Client: The target is an HTH crp-type domain-containing protein from an unclassified Tenacibaculum: MDKRLFEYLKLYTQKKNTNVIKLSHNELSKEIGTTREVISKILKQFELSGIVKLQFKQIELCKTDAYLE

The starting antibody Fv is: VH: EVQLLESGGGVVQPGGSLRLSCAASGFTVSYSIMNWVRQAPGRGLEWVSAIMMHSDQAYYADSVKGRFTISRDNSKNTLYLQMNSLRAEDTAVYYCAKDVELGVGGELYAFMEYWGQGTLVTVSS VL: DIVMTQSPLSLPVTPGEPASISCRSSQSLLISPGINSLDWYLQKPGQSPQLLIYLASNRVSGVPDRFSGSGSGTDFTLKISRVEAEDVGVYYCMQDLRAPVTFGQGTRLEIK

Predicted complex (target, then binder):
Amino acid sequence: MDKRLFEYLKLYTQKKNTNVIKLSHNELSKEIGTTREVISKILKQFELSGIVKLQFKQIELCKTDAYLE
Amino acid sequence: EVQLLESGGGVVQPGGSLRLSCAASGFTVSYSIMNWVRQAPGRGLEWVSAIMMHSDQAYYADSVKGRFTISRDNSKNTLYLQMNSLRAEDTAVYYCAKDVELGVGGELYAFMEYWGQGTLVTVSS
Amino acid sequence: DIVMTQSPLSLPVTPGEPASISCRSSQSLLISPGINSLDWYLQKPGQSPQLLIYLASNRVSGVPDRFSGSGSGTDFTLKISRVEAEDVGVYYCMQDLRAPVTFGQGTRLEIK
Repeated sequence: MDKRLFEYLKLYTQKKNTNVIKLSHNELSKEIGTTREVISKILKQFELSGIVKLQFKQIELCKTDAYLE
Repeated sequence: EVQLLESGGGVVQPGGSLRLSCAASGFTVSYSIMNWVRQAPGRGLEWVSAIMMHSDQAYYADSVKGRFTISRDNSKNTLYLQMNSLRAEDTAVYYCAKDVELGVGGELYAFMEYWGQGTLVTVSS
Repeated sequence: DIVMTQSPLSLPVTPGEPASISCRSSQSLLISPGINSLDWYLQKPGQSPQLLIYLASNRVSGVPDRFSGSGSGTDFTLKISRVEAEDVGVYYCMQDLRAPVTFGQGTRLEIK
């Protein structure tokens, strides 16, 4: 789940040419195929790791290389 | 349907404390951005605070920062506003408001569409 | 803070005539091309605010088509093509691009 969400956020920022994601946790859960609660837990983990910043009505992707081999 | 009912307003002296409640039904409060907005008698709307979905991440107007705390209790499906160090200028009707996601250009954006009826707070010596 | 300035603050209108309300922001509200973080609310006498227009120009379901919003960047307008008695109240523009969320001062629309 973590890696799937990260890759989705990365593709979103590339497609929109921005590091800002204006999708709700509900919309992300539908895109990833999981629950809102799981998305919220993973996003908190990403925030603690510095991968994202959780901001007013948006998510900022800060690291694009978090799941390198 | 979505319903919001504020309570906990009343008369309090300057420097006092009060906790407002917003009982929610028809949706899960933690899955929405929730807001407090106030309106002093005869005056315009002033946004007070918001709490983000699925987190304790909260934002405040400068006029209330450090004195007010927004929170929610998911087991009671209820939003709160703890107001400390109250001042005369905090006298207002306090509304809670729920954001709704509306689509534009294939993306969803959040807007305060559902509002409660408000609860009156009077800070008077 | 983004300051929102409305004009006029008082708007007496004859029923059936058009009305126009201006809102100016101290910073651009543009999120992306064609998308501005500017909303319009109506507060009818004795009622809670209700959302009319979101993202500058999109009517909420159930809002009559005589209401229209336009503008981009820092200058926005709400128009009512033919004012009716039920349109009486205070109109607010609002931005939520950045916290703190801010409203305009309000425009009181009255029937004269």

Where do they meet?

Consultant: The site includes target helix residues K16, H25, R36 and E37, strand residue L54, and loop residues K22, S24, F56 and K57. VH makes most of the contacts, while VL reaches K22, F56 and K57. All structures and binding changes here are computed, not measured. Antibody residues carry VH or VL and are numbered sequentially along each chain; unlabelled residues are the target's.

Client: What happens with VH Y59R + VL L97F?

Consultant: VH Y59 lies against F56 and hydrogen-bonds to its backbone; VL L97 has no stable contact. The mutant is strongly disfavored by the calculation, so the starting design stays. No reliable pose emerges. Losing the aromatic ring beside F56 may hurt, but neither swap can be blamed separately.

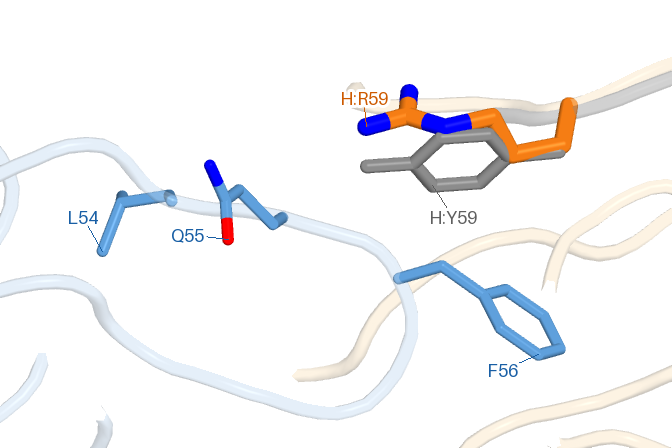
VH Y59R is overlaid on the earlier pose, with the old side chain gray, the new one orange, and target L54, Q55 and F56 blue. These views use one predicted model apiece and draw its polar contacts as dashes; the discussion ignores those that don't recur across predictions.

Client: And VH Q57R + VH L108T?

Consultant: VH Q57 touches L54 and hydrogen-bonds to its backbone, while VH L108 rests on E27. The pair is expected to enhance affinity and becomes the best design so far. VH R57 keeps the L54 contacts and adds a salt bridge to E47, though near the like-charged K44. VH T108 settles against L23 and S24, pairing its backbone with that of K22. Nearby, VH E107 trades its K16 salt bridge for contact with K22, and the VH G105 backbone bonds to K16. Either the new charge pair or the reseated loop could explain the gain.

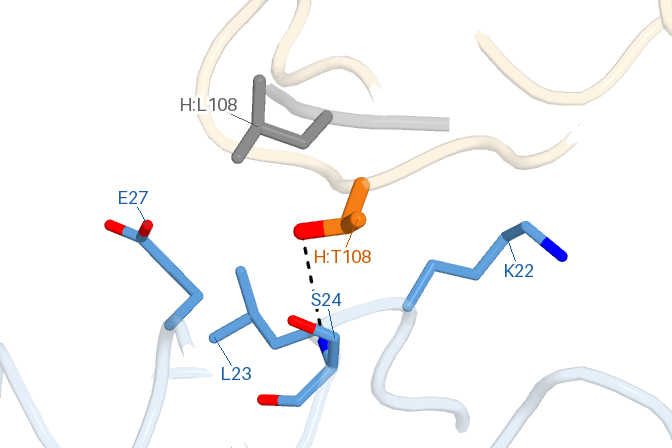
VH L108T is shown with target K22, L23, S24 and E27.

Client: How about VH H54G + VH Y109F?

Consultant: VH H54 leans on R36 and S40, and VH Y109 on K22. Predicted binding is about the same, and neither swap is kept. VH G54 only grazes H25 and S40, while VH F109 still meets K22. The histidine ring and tyrosine hydroxyl both seem dispensable.

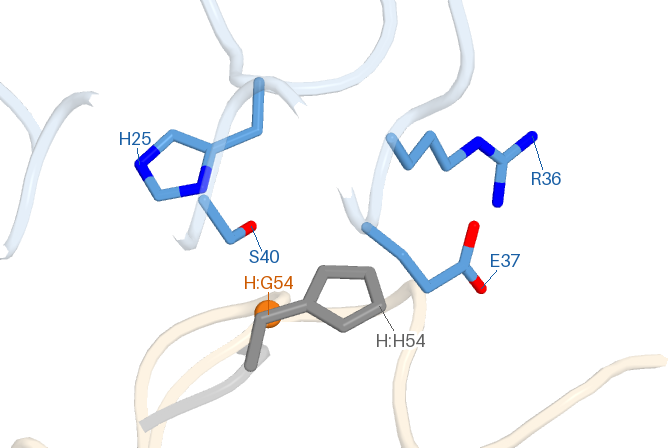
VH H54G is shown with target H25, R36, E37 and S40.

Client: What does VH M53E do alone?

Consultant: In the best design so far, VH M53 just brushes H25. The swap is favored by the calculation and carried forward. VH E53 sits against H25 and hydrogen-bonds to its backbone, while VH R57 gives up the E47 salt bridge and bonds to the Q55 backbone. A carboxylate is a good acceptor for an exposed backbone NH, which probably explains its advantage over methionine.

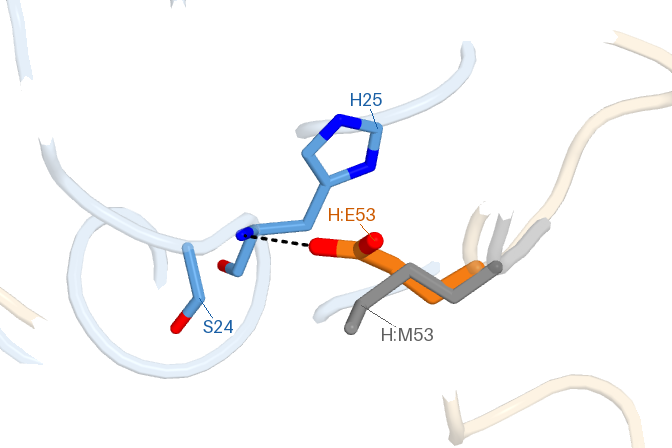
VH M53E appears beside target S24 and H25.

Client: What about VH H54N + VH A110Q?

Consultant: VH H54 now contacts R36, E37 and S40, and VH A110 scarcely reaches K57. This mutant is expected to be a stronger binder, so both swaps stay. The new contacts are faint: VH N54 skims H25, R36 and S40, and VH Q110 skims S24 and K57. VH E53 gains packing against S24, which may help, but the contacts don't clearly explain the gain or assign it to either swap.

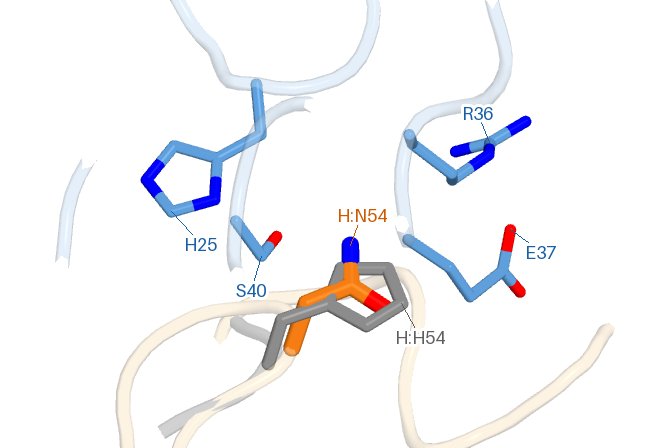
VH H54N is drawn with target H25, R36, E37 and S40.

Client: And VH S55T + VL S32N?

Consultant: Neither serine has a lasting target contact. The mutant is level by the score and is set aside. VH T55 grazes H25, VL N32 stays unengaged, and VH R57 switches from Q55 back to E47. Both swaps are probably too peripheral to matter.

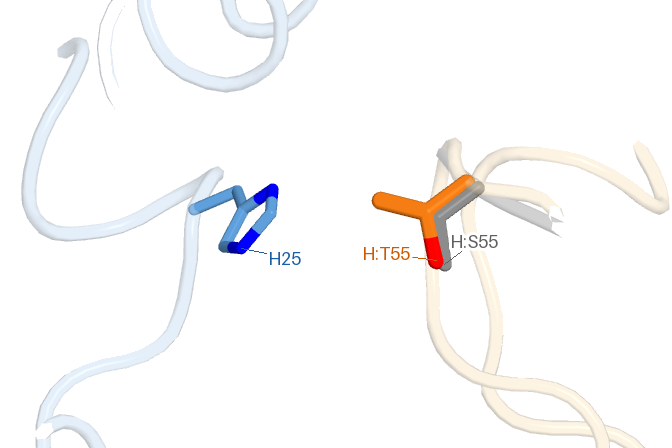
VH S55T appears near target H25.

Client: How does VH E53W + VL R98Y fare?

Consultant: VH E53 fits against S24 and H25 and bonds to the H25 backbone; VL R98 only brushes F56. The pair is expected to reduce affinity sharply and is dropped. VH W53 touches S24, H25 and K57 but lacks the backbone bond, and VL Y98 remains marginal. VH E101 loses a hydrogen bond to N26, and VH R57 trades Q55 for E47. A bulky ring probably suits this polar spot poorly, though the VL swap may contribute.

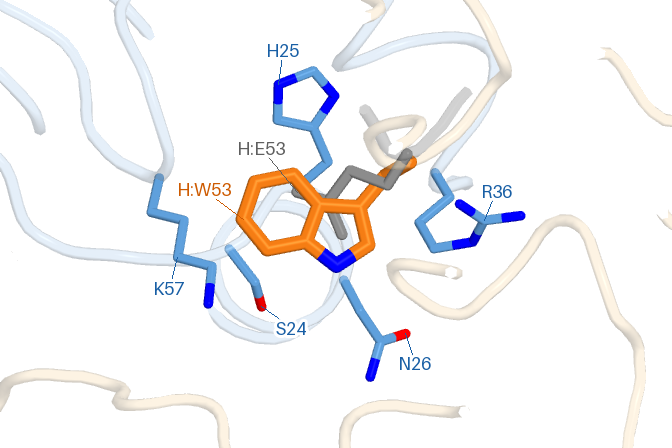
VH E53W is shown with target S24, H25, N26, R36 and K57.

Client: What about VL S32N by itself?

Consultant: VL S32 makes no consistent contact. The calculation is indifferent, so serine stays. Asparagine doesn't engage the target either, which likely explains the tie.

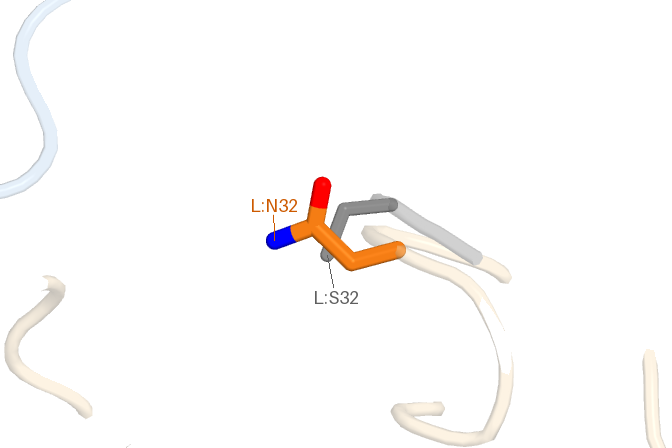
VL S32N is shown with no target residue close enough to draw.

Client: And VH Y31N + VH N54T?

Consultant: VH Y31 lies along R36 and hydrogen-bonds to E37, while VH N54 lightly touches H25, R36 and S40. The mutant is inferior by the score and is not kept. VH N31 contacts and hydrogen-bonds to R36 but loses E37, and VH T54 skims H25 and S40. VH R57 again moves from Q55 to E47. Losing the ring and its E37 bond is a plausible cost, although the swaps aren't separated.

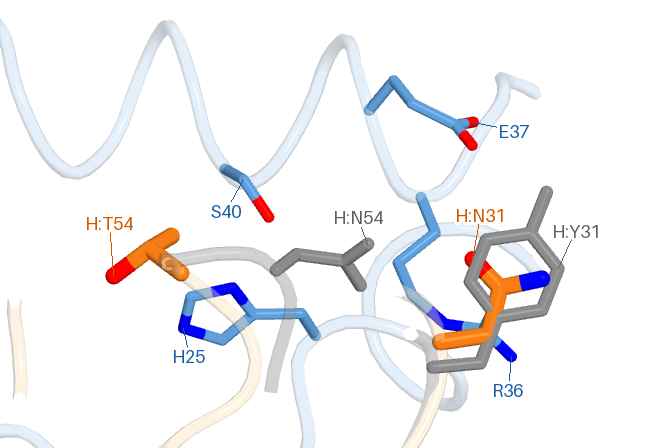
VH Y31N + VH N54T is drawn with target H25, R36, E37 and S40.

Client: What comes of VH V104L + VL I31T?

Consultant: VH V104 has no stable contact, and VL I31 rests against K22. Expected affinity is essentially unchanged, and the best design so far stands. VH L104 remains unengaged, VL T31 hydrogen-bonds to K22, and VH T108 gains a bond to the S24 backbone. Lysine offers both a greasy stem and a polar tip, so exchanging packing for a hydrogen bond may be an even trade.

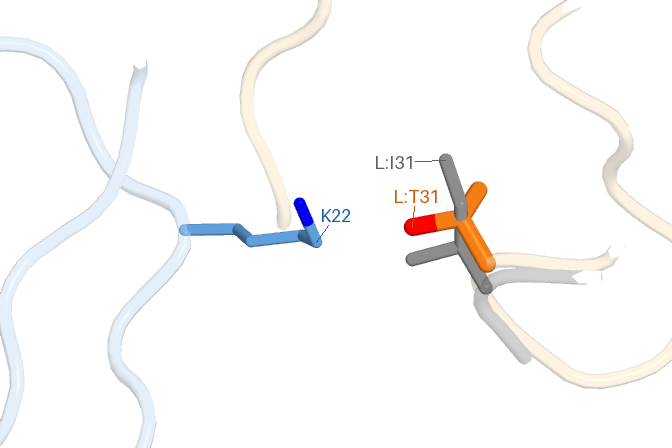
VL I31T appears beside target K22.

Client: How about VH Y31H?

Consultant: The tyrosine covers R36 and bonds to E37. Histidine is equivalent by the score and is not adopted. It reproduces both contacts, suggesting that another ring with a hydrogen-bond donor can do the job.

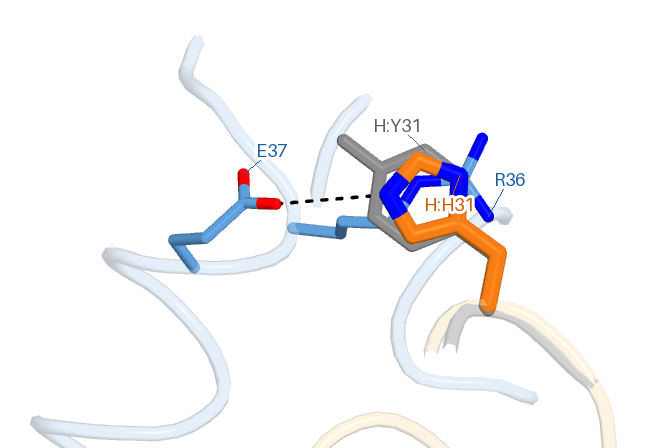
VH Y31H is shown with target R36 and E37.

Client: And VL D96E + VL V101Y?

Consultant: VL D96 sits against K57 in a salt bridge, and VL V101 touches F56. This mutant is expected to be a far weaker binder and is discarded. VL E96 keeps the bridge and adds a backbone bond to K22, while VL Y101 meets F56 and K57. VH I33 and VH W47 now touch F56 too. However, VH E53 loses its S24 packing and H25 backbone bond, and VH Y31 exchanges packing for a backbone bond at R36. The added bulk may shift the binder, spoiling distant contacts even as local ones grow.

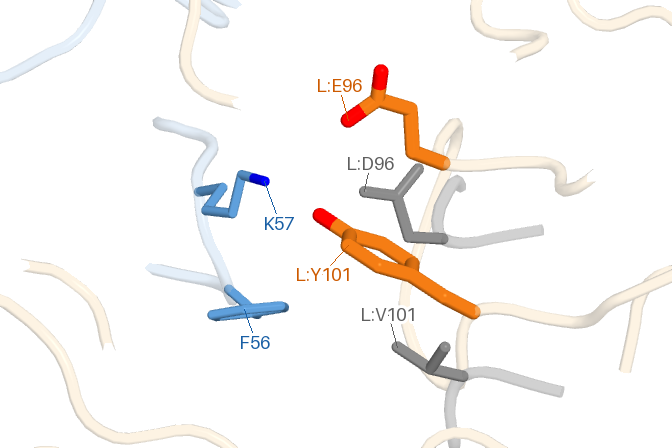
VL D96E + VL V101Y is drawn with target F56 and K57.

Client: What about VH D99S + VL D96E?

Consultant: Both aspartates form salt bridges with K57. The pair is disfavored by the calculation, so both aspartates stay. VH S99 loses touch with the target, whereas VL E96 retains its packing and bridge, and the VH Q110 backbone gains a bond to K57. Removing a negative partner from the lysine is the likely cost, though a penalty from VL D96E can't be excluded.

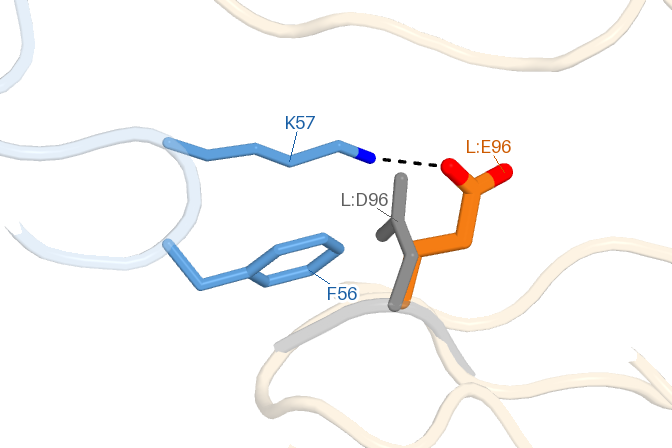
VL D96E appears with target F56 and K57.

Client: How does VH Y109D + VL R98E do?

Consultant: VH Y109 lies against K22, and VL R98 is at the fringe of F56. The mutant is far inferior by the score and goes no further. VH D109 hardly reaches K22 or K57, and VL E98 only grazes F56. The loop also loses the contacts of VH E101 with N26, VH G105 with K16, and VH E107 with K22. Since phenylalanine is tolerated at VH 109, a ring there may brace CDR-H3, but the VL charge reversal could also matter.

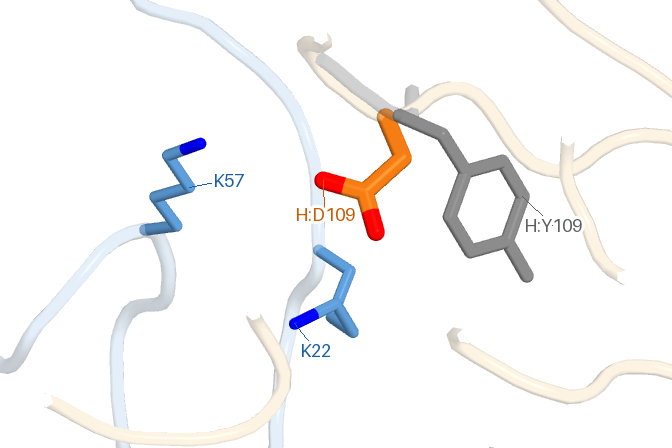
VH Y109D is shown with target K22 and K57.

Client: And VH Y31W + VH G105E?

Consultant: VH Y31 engages R36 and E37, and VH G105 bonds to K16 through its backbone. Predicted affinity holds steady, and neither swap is taken up. Both new residues preserve those contacts, and the VH G106 backbone adds a bond to Y12. Tryptophan again supplies a ring with a donor, and the K16 bond presumably needs no particular side chain.

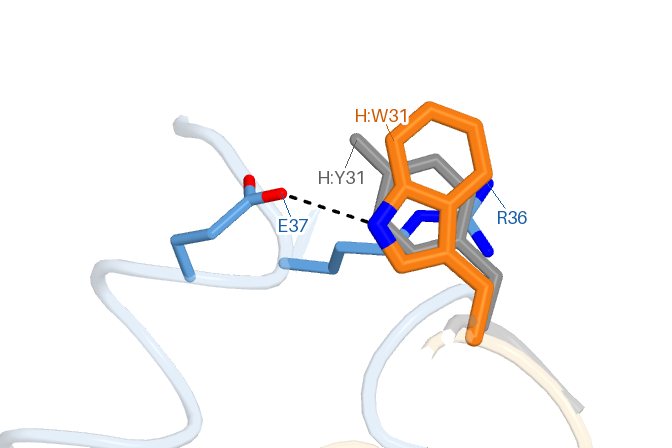
VH Y31W appears beside target R36 and E37.

Client: What does VH D99E do?

Consultant: VH D99 pairs with the charge of K57. The swap is neutral in the calculation, so aspartate remains. Glutamate keeps the salt bridge, suggesting that charge matters more than length here.

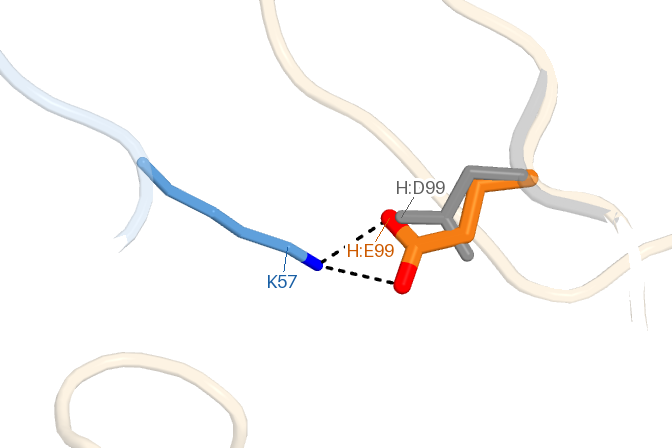
VH D99E is drawn with target K57.

Client: And VH Y59F?

Consultant: VH Y59 rests on F56 and bonds to its backbone. The mutant is expected to bind about equally well and is not kept. VH F59 contacts Q55 and F56 without that bond. VH R57 loses L54 and Q55, while VH M52 gains K57, VL D96 gains F56, and VH T108 bonds to the S24 backbone. The ring seems to matter more than the hydroxyl, though these shifts may compensate.

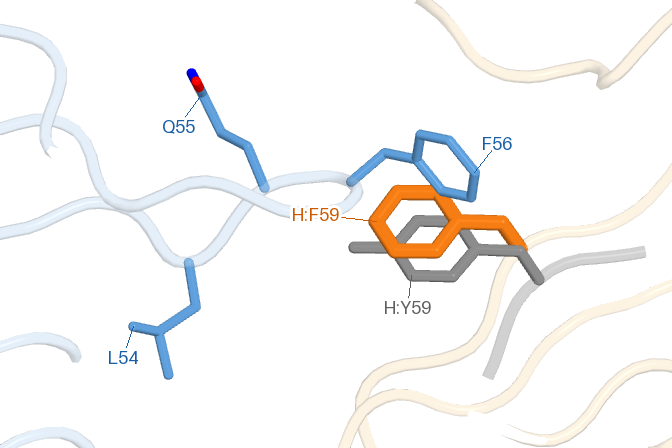
VH Y59F is shown with target L54, Q55 and F56.

Client: Which design is best overall?

Consultant: The one carrying VH M53E + VH H54N + VH Q57R + VH L108T + VH A110Q. It is expected to be a far stronger binder than the start, and its interface is confidently predicted: VH: EVQLLESGGGVVQPGGSLRLSCAASGFTVSYSIMNWVRQAPGRGLEWVSAIMENSDRAYYADSVKGRFTISRDNSKNTLYLQMNSLRAEDTAVYYCAKDVELGVGGETYQFMEYWGQGTLVTVSS VL: DIVMTQSPLSLPVTPGEPASISCRSSQSLLISPGINSLDWYLQKPGQSPQLLIYLASNRVSGVPDRFSGSGSGTDFTLKISRVEAEDVGVYYCMQDLRAPVTFGQGTRLEIK

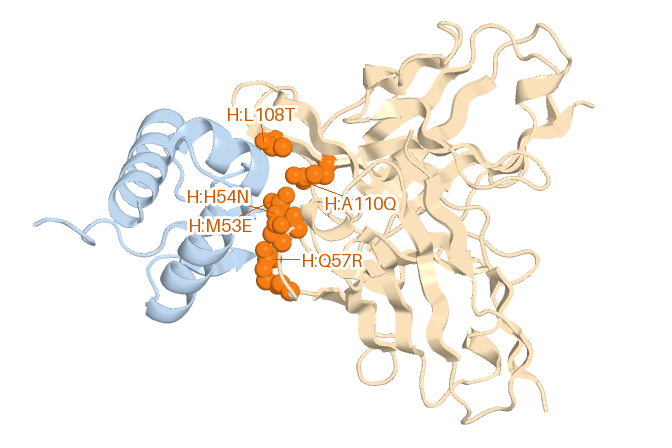
The final complex shows the target in pale blue, the binder in pale orange, and side chains that differ from the start as orange spheres.

Client: So what does this target want from a binder?

Consultant: The predictions favor surrounding F56 with an aromatic ring at VH 59, nonpolar VH M52, and compact VL A99 and VL V101, while giving K57 acidic partners at VH 99 and VL 96. They favor glutamate at VH 53 for the H25 backbone, and a ring with a donor at VH 31 for R36 and E37.

Along K22 to N26, the preferred design uses VH T108 for backbone pairing, an aromatic at VH 109, and VH E101 for hydrogen bonds, while VH R57 meets the strand at L54 and Q55. Support for VH R57 and VH T108 comes only as a pair, as it does for VH N54 and VH Q110.

The calculations caution against bulky rings at VH 53 or VL 101, removing the charge at VH 99, and losing the rings at VH 31, VH 59 or VH 109, although each of these warnings rests on a double swap.